# Shaping a nanobody interface against a DUF1579 domain-containing protein

The target, from a DUF1579 domain-containing protein: MTTTLALPPQHVEQMARLARFHRNVRWTGTIQPGSYGPGSPALTTIGEARYRTIQNGLWILGEHEQDVYLTDGTFVRHTQLHWIAGWDPETGEYQASTADSEGHFTFLTGHIAGRLLTFDSIGHPRLRTRLFWHVADAETMTWRTEVSVEGGPYELVERNVCTTL

The starting nanobody: QVQLQESGGGLVQAGGSLRLSCTTSGRISRFYLYSWFRQAPGEEREFVGAIFDISGVPYYADSVKGRFTISRDNAKNTFYLQMNSLKTEDTAVYYCAALELFGFQFGEDPEYWGQGTQVTVSS

The two are predicted to dock like this:
């Protein structure tokens, strides 16, 4: 008889499903007008993310970074974000958190439907953020962010096309 | 907490120039967008232009592009609206504002507002 501290089979399977969406990627994309506040212009993005499994497969740790430009190529800002995601056996959902270079901390819960991973933010009374990661094929992934303000409809903020590194 | 105070408003002839100042205090380390809005009597408040705090990159409403310039003096905690080639349609109360970027406050009116300064452009 072996005395291992291995994760339960269901937890291993759920982390394997989650990992399919956590590829090392580089992206380019766009930010919609108004996303930086009233009157802000459309912007372009260049970024990358890198992931690794930590804590014996319980968590995926990610580091994201992104540069934002005006459409004429003028640099606007650089952002960094740390991402931690895993499976919550108590709720049967994925769970994640972010901490970014602007001092924001966010909790999210998520689910997978086929080739789409969706996370929804929790805890803020007036703003809801929804993240979508879509794995189109072996080489192509997209991600986007939508926001709902004051319980209104979700509106697209940012859409990125990713290539695997 | 961020607090904002405008100055430099007044009466000016059409075709003239005026520079508004917005002094900020209680600045925090987070990234802010600093912006100008204006409101004419009976009108909704409209965006004039903004400047990204860290990069210093400005952007403007179409109605003022080429005539107005926004700049920043970090040493004085002040940002400016230089208004050239003024038209009677530019008559309004001008407000400076500060907005926190990329937060759960996205899509809201700016959190921090000055009290406003009157600009009147006479023909």

The site combines a target loop running from Gly34 to Pro41 with neighbouring strands, including the stretch around Val76. The binder's framework and second complementarity-determining region (CDR2) rest against the loop, CDR2 also meets target Val76, and CDR3 reaches target Glu102, Arg126 and Val157.

All structures and binding effects here are computed, not measured. Numbering is sequential along each chain and follows no antibody scheme. Each candidate carries binder mutations and is compared with the parent sequence, the best design so far.

## CDR2 and CDR3 around target Tyr36 and Val76

The first candidate changes Phe104 to Val, at a CDR3 position with no lasting target contact. Predicted binding is about the same, and the parent sequence stays. Valine finds no steady partner either, suggesting that the position contributes little in this pose.

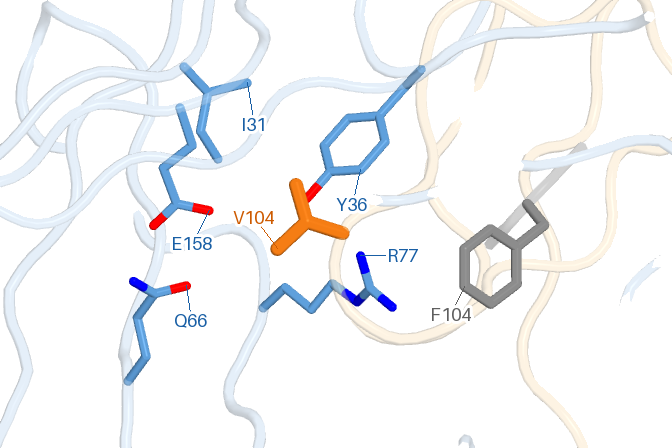
Phe104 to Val near target Ile31, Tyr36 and Glu158, with the old binder overlaid on the new pose (old side chain gray, new orange, target residues blue). Dashes in these pictures mark polar contacts in a single prediction; the discussion ignores those that don't recur across predictions.

The next combines Phe52 to Met, Val57 to His and Gly103 to Leu. Phe52 lies against target Tyr36 and Val76, Val57 meets target Leu70 and Thr74, and Gly103 grazes target His104 and Leu127. This candidate is predicted to bind much more weakly. It has no reliable pose, and no single mutation can be blamed.

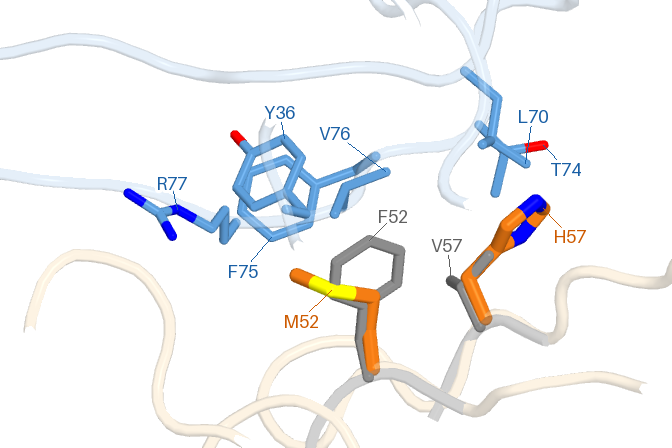
Phe52 to Met and Val57 to His, overlaid on the earlier pose near target Tyr36, Leu70 and Val76.

Ser55 to Leu replaces a CDR2 residue that touches target Val76 and hydrogen-bonds to its backbone. The predicted effect is strongly negative. The binder cannot be placed with confidence, plausibly because leucine adds bulk while removing the hydroxyl.

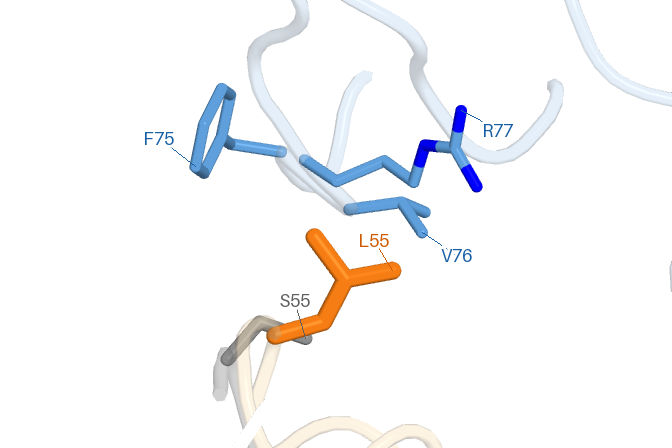
Ser55 to Leu, overlaid on the earlier pose near target Phe75, Val76 and Arg77.

Leu99 to Gln alters a CDR3 residue that only brushes target Tyr36. The candidate is predicted to bind more tightly and becomes the parent sequence. Gln99 hydrogen-bonds to the backbone of target Tyr36, which leucine's side chain cannot do. This may steady CDR3, where Phe104 now reaches target Thr145 and Val157.

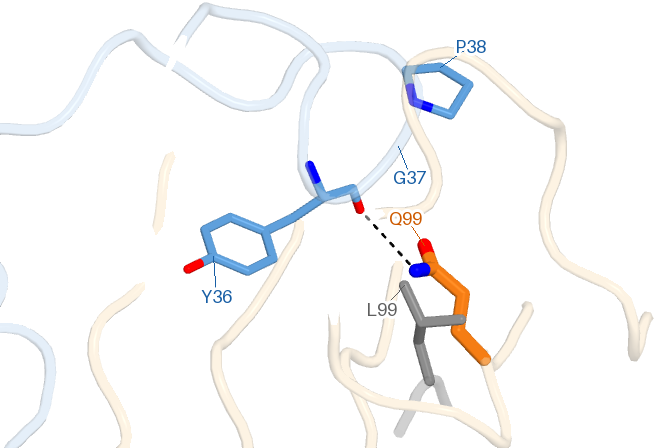
Leu99 to Gln beside target Tyr36, Gly37 and Pro38.

Ile54 to Glu changes a CDR2 residue without a steady target partner. The predicted effect is positive, and the mutation is carried forward. Glu54 lies along target Arg77 and hydrogen-bonds to the backbone of target His78; its negative charge probably suits the nearby arginine.

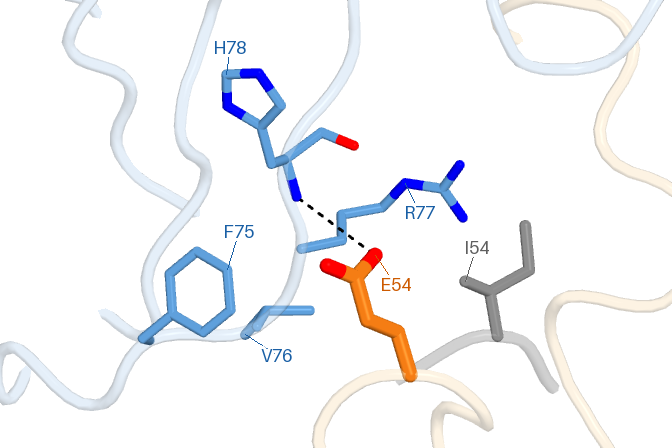
Ile54 to Glu beside target Arg77 and His78.

Val57 to Met changes the side chain facing target Leu70 and Thr74. A much weaker binder is expected. Methionine keeps both partners, but binder Leu101 loses its backbone hydrogen bond to target His104, and binder Phe104 leaves target Glu158. The longer side chain may displace the binder enough to disturb CDR3.

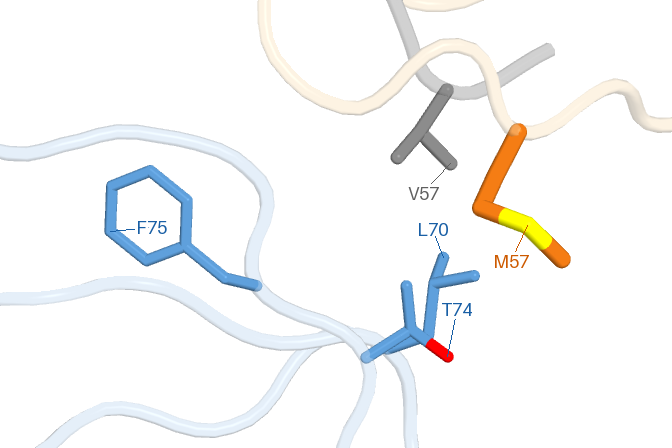
Val57 to Met beside target Leu70, Thr74 and Phe75.

Ser55 to Asp revisits the serine, which now touches target Phe75 as well as bonding to target Val76. The candidate is predicted to bind far more weakly. It adopts a different pose, with no steady contact for Asp55. A charge is probably hard to accommodate so close to this backbone.

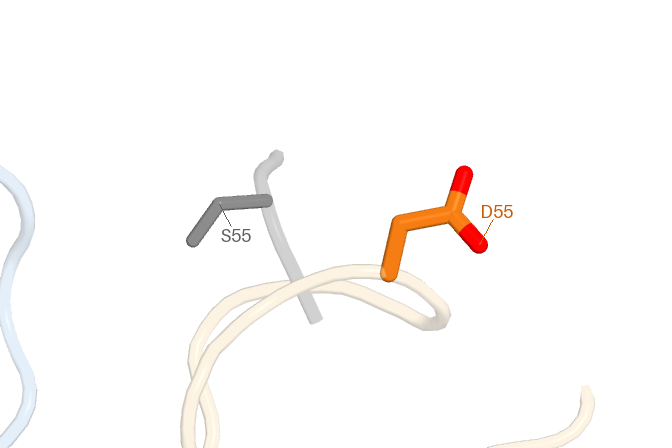
Ser55 to Asp, with the old binder overlaid on the new pose.

## The loops near target Arg77 and Glu102

Tyr32 to Asn replaces a CDR1 ring resting on target Arg77. Predicted binding hardly changes, so the mutation is not kept. In a shifted pose, Asn32 hydrogen-bonds to target Glu102, and binder Glu100 replaces Leu101 in bonding to target His104. Gains and losses appear to balance.

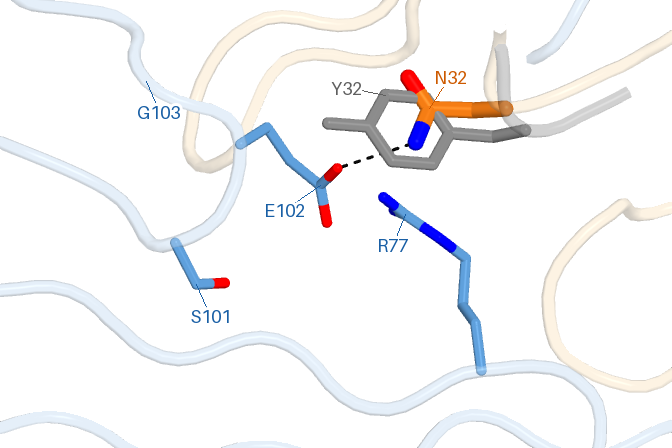
Tyr32 to Asn beside target Arg77 and Glu102.

Glu54 to Val, Phe102 to Ser and Phe104 to Pro come together. In the parent sequence, Glu54 meets target Arg77 and His78, Phe102 meets target His104, and Phe104 spans target Ile31, Ser35, Tyr36, Val157 and Glu158. The predicted effect is neutral, and none is retained. Val54 and Pro104 lack steady contacts in the shifted pose, but Ser102 hydrogen-bonds to the target backbone at Glu102 and Gly103, possibly compensating.

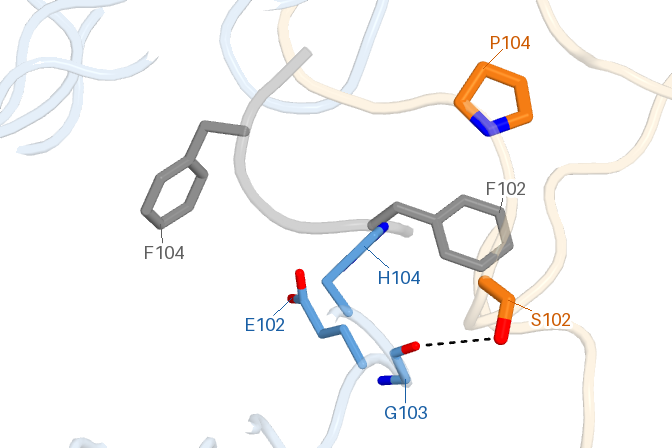
Phe104 to Pro and Phe102 to Ser near target Glu102, Gly103 and His104, with the old binder overlaid on the new pose.

## The CDR2 face and neighbouring CDR3

Phe52 to Leu exchanges the ring that touches target Tyr36 and Val76. The candidate is expected to be a much weaker binder. Leu52 reaches only target Tyr36, and binder Val57 loses target Leu70 and Thr74. Hydrophobicity alone seems insufficient without the ring's breadth.

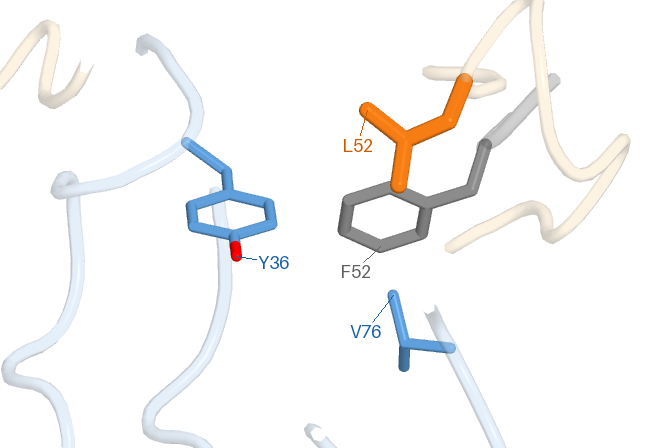
Phe52 to Leu beside target Tyr36 and Val76.

Ser55 to Asn again changes the partner of target Phe75 and Val76. The predicted effect is negative. Asn55 hydrogen-bonds to both backbones, yet CDR3 loses contacts with target Gly34, Tyr36 and Glu158. The amide apparently offers suitable chemistry but fits less well than the smaller serine.

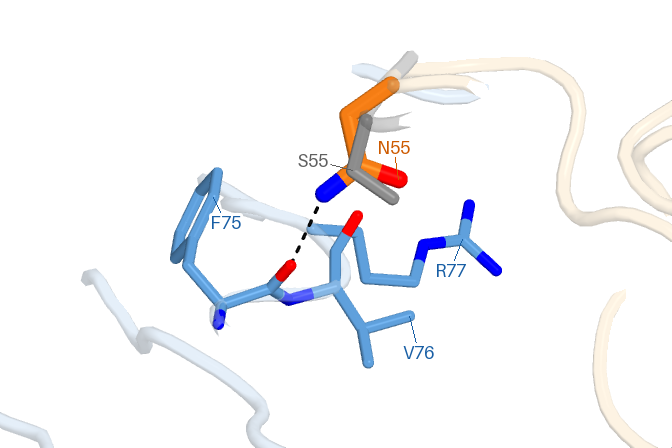
Ser55 to Asn beside target Phe75, Val76 and Arg77.

Leu101 to Met alters a residue that touches target Tyr36 and bonds through its backbone to target His104. Binding is predicted to stay about level, and the parent sequence stands. Met101 instead meets target Glu102, while the backbone of binder Gly103 bonds to target His104, which may offset the losses.

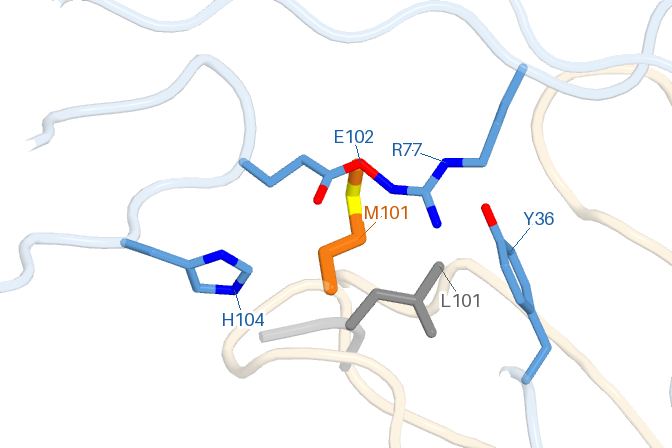
Leu101 to Met near target Tyr36, Glu102 and His104.

Leu101 to Glu starts from the same contacts. This candidate is predicted to bind more weakly. Glu101 merely grazes target His104, and binder Phe102 and Phe104 both lose contacts. A carboxylate may be less welcome than a nonpolar side chain near the acidic target Glu102.

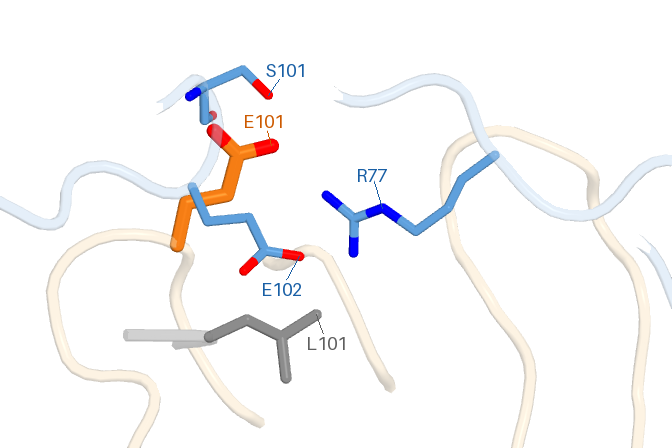
Leu101 to Glu near target Arg77, Ser101 and Glu102, with the old binder overlaid on the new pose.

Phe52 to Asn returns to the contact with target Tyr36 and Val76. Far weaker binding is predicted. No dependable pose emerges, consistent with a need for a broad nonpolar surface here.

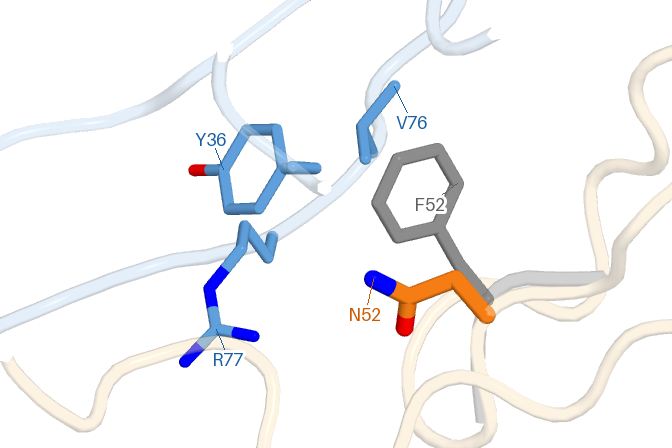
Phe52 to Asn, overlaid on the earlier pose near target Tyr36 and Val76.

Tyr59 to Val changes a CDR2 residue lying across target Gly39, Ser40 and Pro41. The predicted effect is strongly negative. Valine retains only the proline contact, the pose shifts, and framework Phe47 parts from target Pro38. Valine is probably too short to cover the loop.

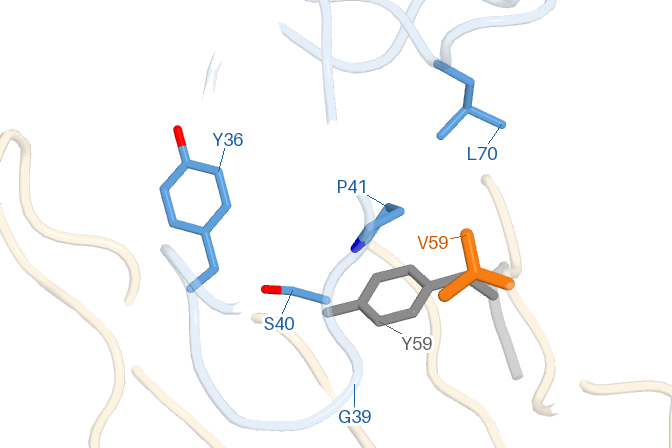
Tyr59 to Val beside target Gly39, Ser40 and Pro41.

## CDR3 and its flanking loops

Another candidate joins Ser55 to Asn, Phe104 to Tyr and Phe106 to Gly. Ser55 meets target Phe75 and Val76, Phe104 covers the patch around target Ile31 and Val157, and Phe106 touches target Gly34, Ser35 and Glu155. A weaker binder is expected. Asn55 keeps the bond to target Val76, Tyr104 hydrogen-bonds to target Glu158, and Gly106 trades ring contacts for a backbone bond to target Ser35. Since Asn55 alone is unfavourable, the other mutations' effects remain unclear.

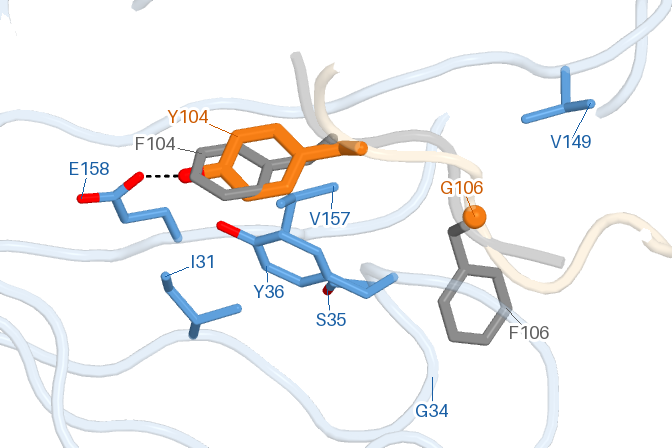
Phe104 to Tyr and Phe106 to Gly near target Ile31, Ser35, Val157 and Glu158.

Phe31 to His and Leu33 to Ile in CDR1 accompany Gly107 to Ile in CDR3. Phe31 has no steady partner, Leu33 touches target Tyr36, and Gly107 skims target Gly34. The candidate is predicted to bind more tightly, and all three are kept. His31 meets target Glu102 and hydrogen-bonds to the backbone of target Ser101, Ile33 retains target Tyr36, and Ile107 brushes target Ser35. The new polar contact may help, but the pose also shifts and no mutation is tested alone.

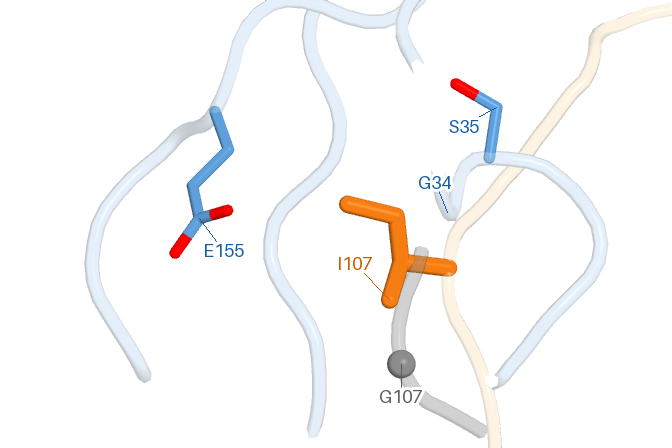
Gly107 to Ile near target Gly34, Ser35 and Glu155.

Phe102 to Ser now appears by itself. The phenylalanine rests on target His104 and bonds through its backbone to target Arg77. The predicted effect is positive, and the mutation is kept. Serine preserves both contacts and adds a hydrogen bond to target Asp100, while binder His31 gains hydrogen bonding to target Glu102. A small hydroxyl probably suits this acidic patch; the earlier neutral candidate containing Ser102 has a different parent sequence and additional mutations.

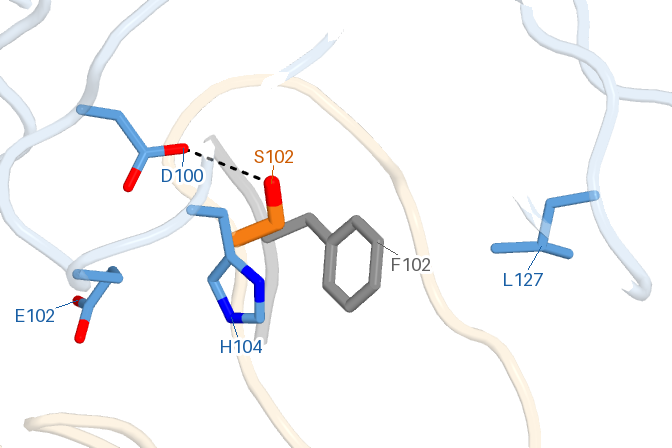
Phe102 to Ser beside target Asp100, Glu102 and His104.

## The whole interface

The best design carries Phe31 to His, Leu33 to Ile, Ile54 to Glu, Leu99 to Gln, Phe102 to Ser and Gly107 to Ile. It is predicted to bind much more tightly than the starting nanobody, with a confidently modelled interface.

Its sequence: QVQLQESGGGLVQAGGSLRLSCTTSGRISRHYIYSWFRQAPGEEREFVGAIFDESGVPYYADSVKGRFTISRDNAKNTFYLQMNSLKTEDTAVYYCAAQELSGFQFIEDPEYWGQGTQVTVSS

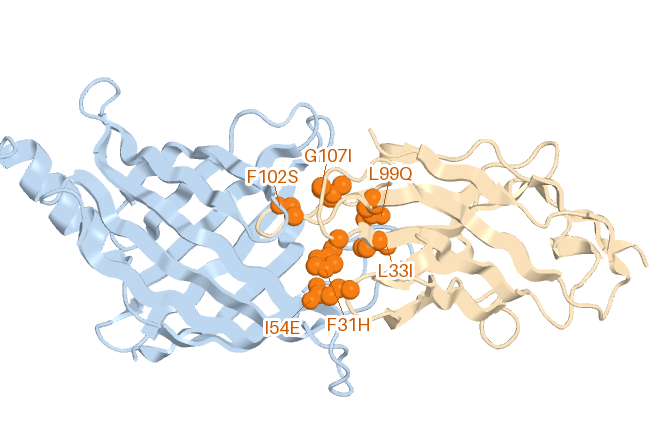
The final complex, with the target pale blue, the binder pale orange and side chains that differ from the start as orange spheres.

The predictions favour a closely fitted CDR2: aromatic Phe52 against target Tyr36 and Val76, Tyr59 along the target loop, compact Val57 beside target Leu70, and small, neutral Ser55 at the backbone of target Val76. Around this core they favour polar side chains with hydrogen-bond partners: Glu54 for the backbone of target His78, Gln99 for that of target Tyr36, and Ser102 for target Asp100. Binder His31, Ile33 and Ile107 are supported only as a group.

In the final model, binder Phe104 covers target Leu81, Leu108 and Leu131, and binder Phe106 covers target Ile31, Tyr36 and Val157, though neither ring is shown to be essential. The predictions argue against replacing the rings at binder positions 52 and 59, lengthening 57, adding bulk or negative charge at 55, and placing an acid at 101.